# Fitting a helical minibinder to a ChsH2 zinc ribbon protein

The surface in front of us runs from an N-terminal helix, across a proline-containing loop, to a group of strands bordered by another helical stretch. Much of it is hydrophobic, with charged side chains and exposed backbone in between. It belongs to a ChsH2 rubredoxin-like zinc ribbon domain-containing protein from Flavonifractor.

Here is the target: MRKMESIVKRFYDELEAGRIMGRKCPKCGSVEFPPRIACTACGHFEMEWIEMSGRGQVTSFIEPSGMTGAQNEVFKPYVMGNVTTEEGAELCAIVRGITPEMADEARKSLPLPVQASIFPRDGFKIVVYDLVKE

And here is our starting binder, 85 residues forming four helices: DKFFDEAFKFLQQIMPQAPNKKIAILIFKIQDLFSVFPKRLTKKEYKKLRKLIAIFIIDFKKGKPSKKLLKKILKELKKFAKKNQ

Backbone model:
């Protein structure tokens, strides 16, 4: 479990440096993003760090749940989307650029292209996804 | 069974919304432990974790995520994971 501490530390340290990091299983090739201690597909523990391209697709979304008050106003309008990264990882993420008014039409057009952005919060950085505009 | 799946999905939804780094890190670690968490909990262990997570969810929905409660959840998960290694 000490390895878990180093994984989370590196994930956020690399975001400070402008890099979005995941982990890839050398045994089966599955990618974990956010990075994990073990491969969720085959259970292998010796994962390799890789840099994520930031490209992906939102495949479904819901209205944000678990609102934390005014802290999330900076993201609005946003949805909580299921994102499949170019590397094949799946995660739930903030997806900006989908308003409540457009939600029904956007669902008919899924999957939609998204691009990761590194977004500053108070004292750290996070990954958000933006709807790609043509 | 389904309890941990639902808890994991909720934690996935709220981690990107965490208000500060300490909360984000705690949620990150809890999610990582869920991915390796042993399937066999005692009835007592299951009820304890369920209660703690349910209270955290209520507090989070009120906009007041409890760092203390996340630390307690993480401590219990680490204890259960170590016991079953």

Every structure and binding effect we discuss comes from calculation, not experiment. Each round makes substitutions in the template, the best binder so far, and is judged against it.

## The first helix and its neighbors

Round 1 combines P16D, I25S and K29Q, and is predicted to be neutral. In the binder's first helix, D16 keeps proline's contact with target I94, reaches I126 and adds a backbone hydrogen bond to R121. In the second helix, the small S25 gives up most of the packing against target V8 and Y12, while Q29 loses the salt bridge to target E5. Gains and losses may cancel, and the template stays.

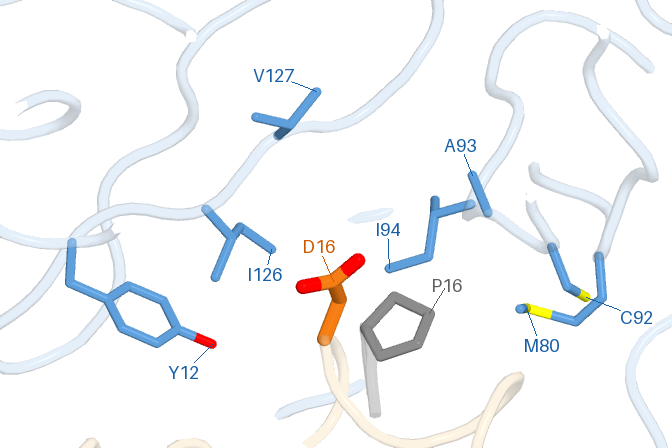
P16D near target I94 and I126, with the old side chain in gray, the new one in orange and target residues in blue. Only one of the repeated predictions is pictured each time, with dashes for its possible hydrogen bonds; the text counts only contacts that most of the models share.

Round 2 pairs P16D with P38M, and the prediction is beneficial. D16 again rests on target I94 and hydrogen-bonds through its backbone to R121. Binder position 38 has no steady contact before or after. Replacing prolines may ease the local helical geometry, though we cannot divide the credit. Both substitutions enter the template.

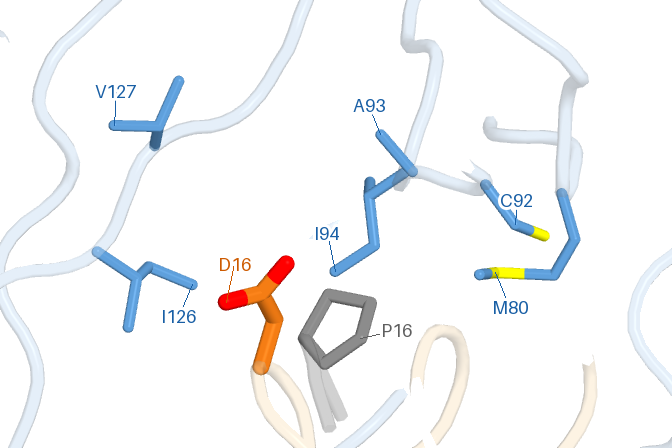
P16D beside target C92, A93, I94 and I126.

In round 3, L69Q and A81I, both in the fourth helix, give a neutral prediction. Binder position 69 stays clear of the target. The larger I81 turns a glancing contact with target M1 into real packing, apparently worth little at this flexible-looking chain end. We keep the template.

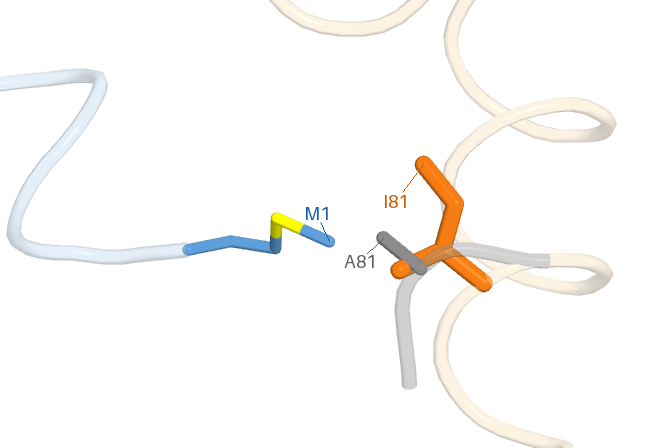
A81I next to target M1.

Q12F with A24Y, in round 4, is predicted to be strongly deleterious. In the template, binder Q12 lies against target L91 and C92 and hydrogen-bonds to the C92 backbone, while binder A24 sits against target F124. The variant cannot be placed reliably. Phenylalanine's side chain cannot make that hydrogen bond, and tyrosine may crowd a spot that fits alanine; either could be responsible.

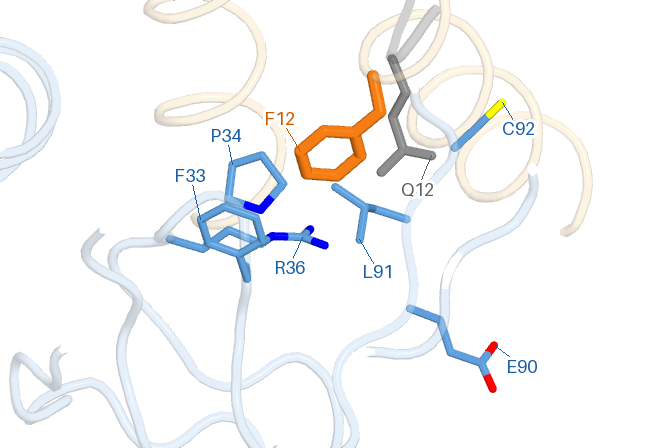
Q12F near target R36, L91 and C92.

Round 5 brings Q17F and K29Q, a pair predicted to be beneficial. At the end of the first helix, Q17 only skims the target, whereas F17 settles among target M67, Q71, F75, Y78, M80 and I94. An aromatic ring plausibly suits this largely hydrophobic patch. Q29 still lies on target M4 and V8 but forfeits the E5 salt bridge. Both are carried forward.

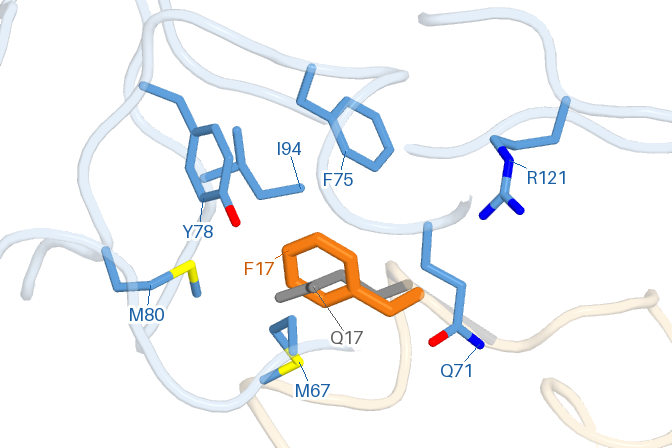
Q17F among target M67, Q71, F75, Y78, M80 and I94.

For round 6, F17P, K21M and F37L together are predicted to be strongly deleterious. P17 adds a backbone hydrogen bond to target R121 but lets go of M67, Y78 and M80. Binder M21 retains lysine's contacts with target Y12 and F124, while binder L37 no longer reaches target F45. The whole binder shifts, perhaps because it loses grip at both ends of its second helix. The template stands.

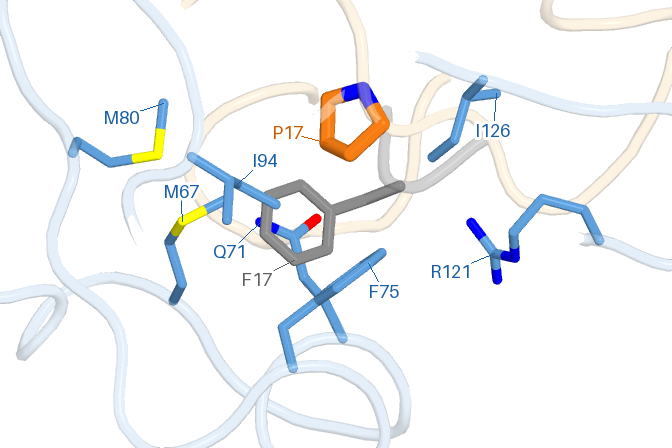
F17P near target Q71, F75, I94 and R121.

Round 7 tries Q12D and K48E, with a neutral predicted effect. Binder D12 preserves both the packing on target C92 and the hydrogen bond to its backbone, so a shorter polar residue seems adequate. Position 48, in the binder's third helix, remains away from the target. Neither is adopted.

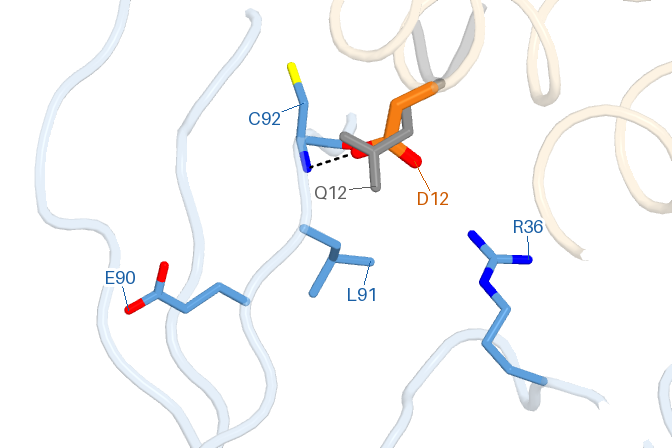
Q12D beside target R36, L91 and C92.

## The second helix and its flanking loops

N20T and K39R, the loop substitutions of round 8, are predicted to be neutral. Binder position 20 just brushes target F124 with either side chain, and position 39 holds no steady contact as lysine or arginine. Little changes at the interface, and we keep the template.

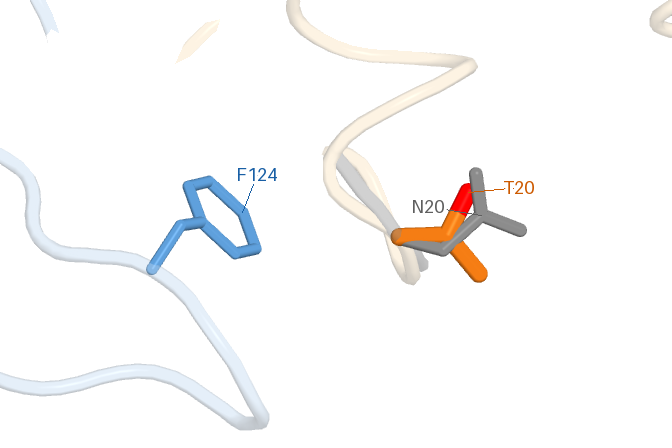
N20T near target F124.

Round 9 combines Q12D with D32Q and is predicted to be deleterious. Binder D12 keeps its bond to the target C92 backbone and gains a salt bridge to R36. Binder D32 had packed on target R36 and I37 and hydrogen-bonded to the I37 backbone. Q32 keeps that bond and reaches target M4 and the P35 backbone, but stops packing on I37. Nearby, binder S35 loses its hydrogen bond to target R36, and binder V36 leaves target A38. Since Q12D was tolerated earlier, I suspect the longer side chain at 32.

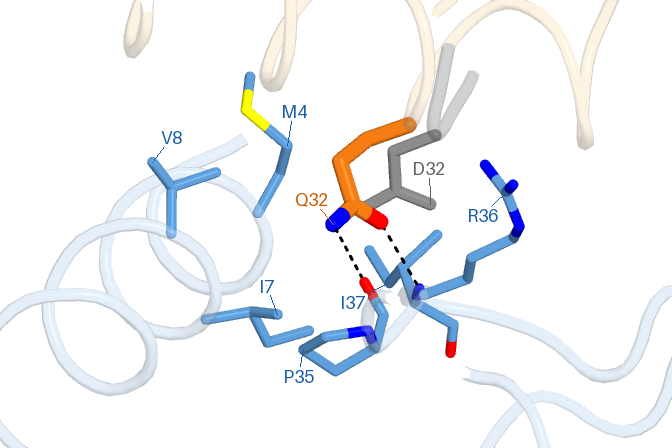
D32Q among target M4, P35, R36 and I37.

## The target's N-terminal helix

In round 10, the prediction for L74A with K78Y is deleterious. Both lie in the binder's fourth helix. A74 loses leucine's light touch on target M4. Binder K78 had packed on target M1 and M4 and formed a salt bridge with E5; tyrosine keeps only M1, adding a hydrogen bond to its backbone. Losing the charge pair may matter, as may shrinking a leucine that could support the binder's fold. We discard both.

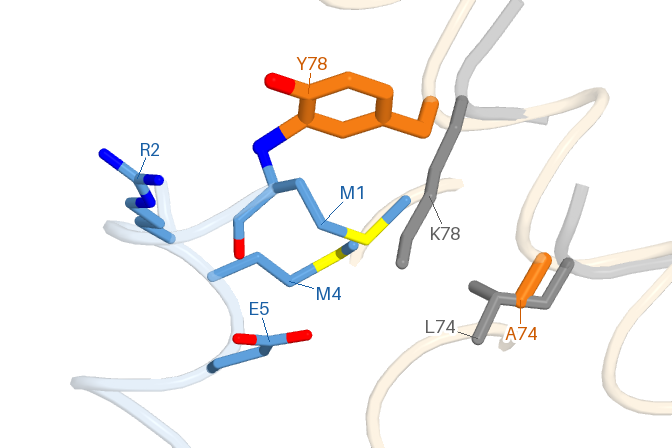
K78Y and L74A near target M1, M4 and E5.

## Along the binder's second helix

Round 11, K21I with S35E, comes out neutral in the prediction. I21 packs on target Y12 and F124 as lysine did, suggesting that lysine's hydrocarbon stem supplies this contact. Binder E35 trades serine's hydrogen bond to target R36 for a salt bridge, without a net gain for the pair. The template is unchanged.

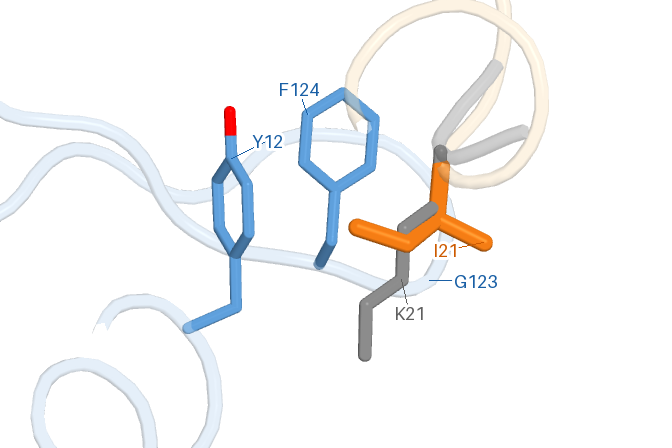
K21I beside target Y12 and F124.

D32E and R40L make up round 12, which is predicted to be deleterious. E32 keeps the hydrogen bond to the target I37 backbone, but its packing moves from I37 toward M4 and I7. Binder L40 loses arginine's faint contact with target G43. As with glutamine at 32, binder S35 and V36 lose their contacts with target R36 and A38. Because glutamate keeps the charge, extra length looks like the shared problem, although neither change at 32 is tested alone.

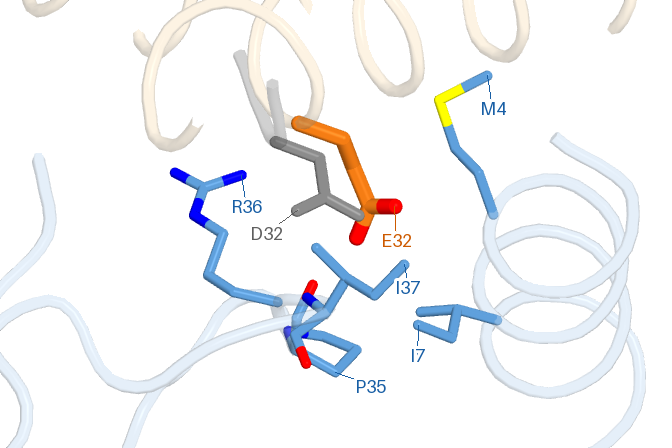
D32E among target M4, I7, R36 and I37.

## The hydrophobic patches and the central loop

Round 13 introduces F17I and I25V, and the predicted effect is neutral. V25 maintains the packing on target V8 and Y12. I17, however, only grazes target T68, Q71, F75 and R121, where phenylalanine packed broadly. The contacts do not explain why that loss costs so little, and it cautions us against calling the ring essential. The template stays.

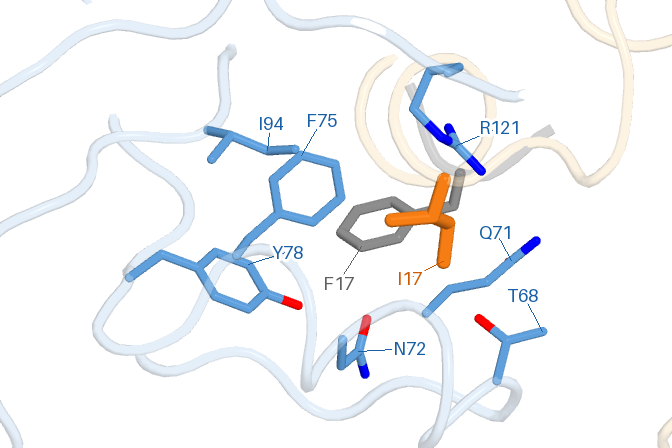
F17I near target T68, Q71, F75 and R121.

For K21S with S35D, in round 14, the prediction is strongly deleterious. No dependable placement emerges, so we can only reason from the old contacts. Serine at binder position 21 may be too short to cover target Y12 and F124. Aspartate at 35 could sit poorly against target R36, even though glutamate was tolerated.

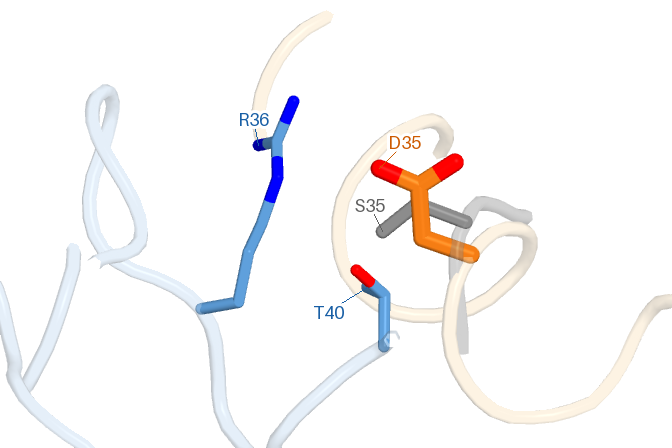
S35D near target R36 and T40, with the variant laid onto the earlier design's pose.

Round 15 pairs Q31R with F60V and is predicted to be strongly deleterious. Binder Q31 lightly touched target R36. Arginine gains packing on target P34 and a hydrogen bond to the P35 backbone, but brings its positive charge close to R36, so repulsion is a plausible cost. Binder F60 had no steady target contact and V60 hardly touches target M67, though the smaller residue might weaken the binder's core. Neither is kept.

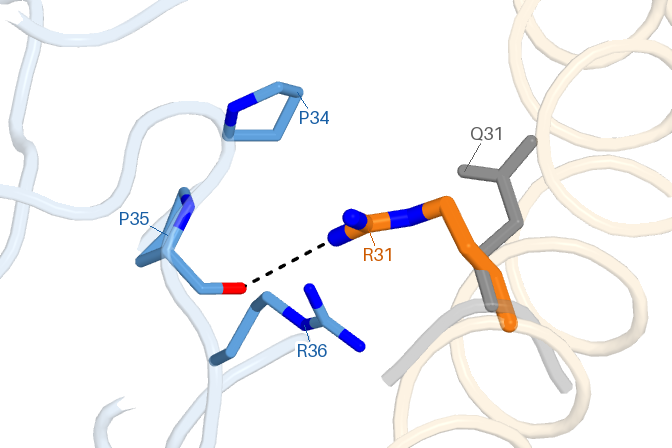
Q31R beside target P34, P35 and R36.

K21F, F28W and V36Y, in round 16, are predicted to be strongly deleterious. In the template, binder K21 lies on target Y12 and F124, F28 nestles among target I7, V8, F11, P34 and P35, and binder V36 meets target I37 and A38. The variant has no trustworthy bound arrangement. Bulkier rings may overfill this face, but we cannot single one out.

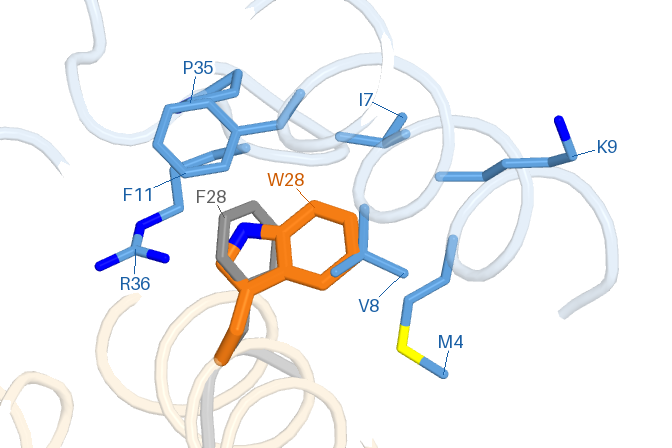
F28W near target I7, V8, F11 and P35, with the variant laid onto the earlier design's pose.

Round 17 tests I14W and I25K, and is predicted to be neutral. Binder W14 loses isoleucine's contact with target M67, which binder F60 now touches. K25 still packs on target V8 and Y12, presumably through its hydrocarbon stem. We retain the template.

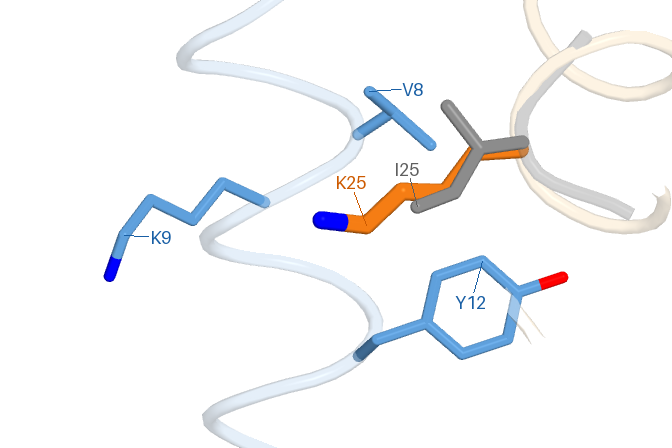
I25K beside target V8, K9 and Y12.

## The strand around target C92

Round 18 combines Q12D, L49A and S66I, with a beneficial predicted outcome. Binder D12 keeps the packing and backbone hydrogen bond at target C92. Binder positions 49 and 66 make no steady target contact before or after. Elsewhere, binder F8 gains target R36 and T40, and binder K9 gains C92, while F17, Q29 and D32 each shed some packing. Q12D was neutral in round 7, so the distant substitutions may help by adjusting the helical bundle, but that is only an inference. All three enter the template.

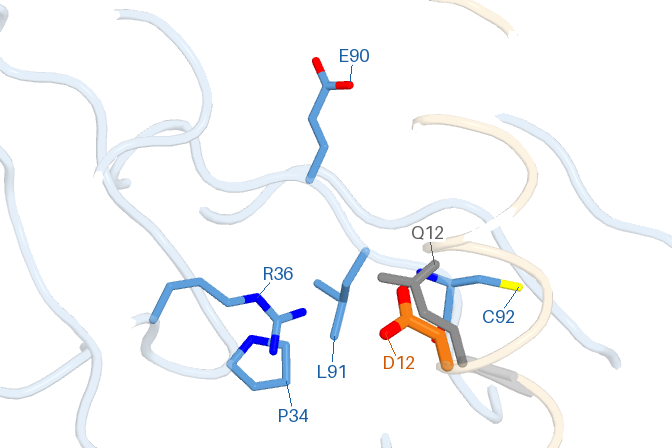
Q12D near target P34, R36, L91 and C92.

## What this surface asks for

The best design carries Q12D, P16D, Q17F, K29Q, P38M, L49A and S66I. It is predicted to be a large improvement on the start, with a confidently modelled interface.

Its sequence is: DKFFDEAFKFLDQIMDFAPNKKIAILIFQIQDLFSVFMKRLTKKEYKKARKLIAIFIIDFKKGKPIKKLLKKILKELKKFAKKNQ

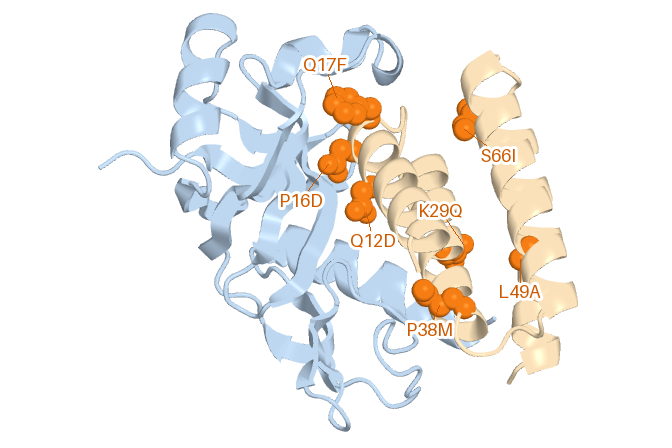
The final complex, with the target in pale blue, the binder in pale orange and side chains that differ from the start as orange spheres.

The predictions favor an interface carried by the binder's first two helices. On the first, position 12 suits a polar side chain that can hydrogen-bond to the target C92 backbone. Aspartate at 16 lies on target I94, with its backbone bonding to R121. Phenylalanine at 17 covers the patch around target F75, Y78 and M80, though isoleucine is tolerated.

On the second helix, lysine or isoleucine at 21 and a small alanine at 24 fit against target F124, while F28 sits among target I7, V8, F11 and P35. Position 25 accepts varied side chains, and 29 can do without its salt bridge. The short aspartate at 32 is favored beside target I37. On the fourth helix, L74 and K78 appear worth keeping.

The predictions disfavor combinations that put larger aromatics at binder positions 12, 21, 24, 28 or 36, proline at 17, serine at 21 with aspartate at 35, a longer side chain at 32, or a positive charge at 31 beside target R36. Each of these comes with other substitutions, so the individual causes remain uncertain.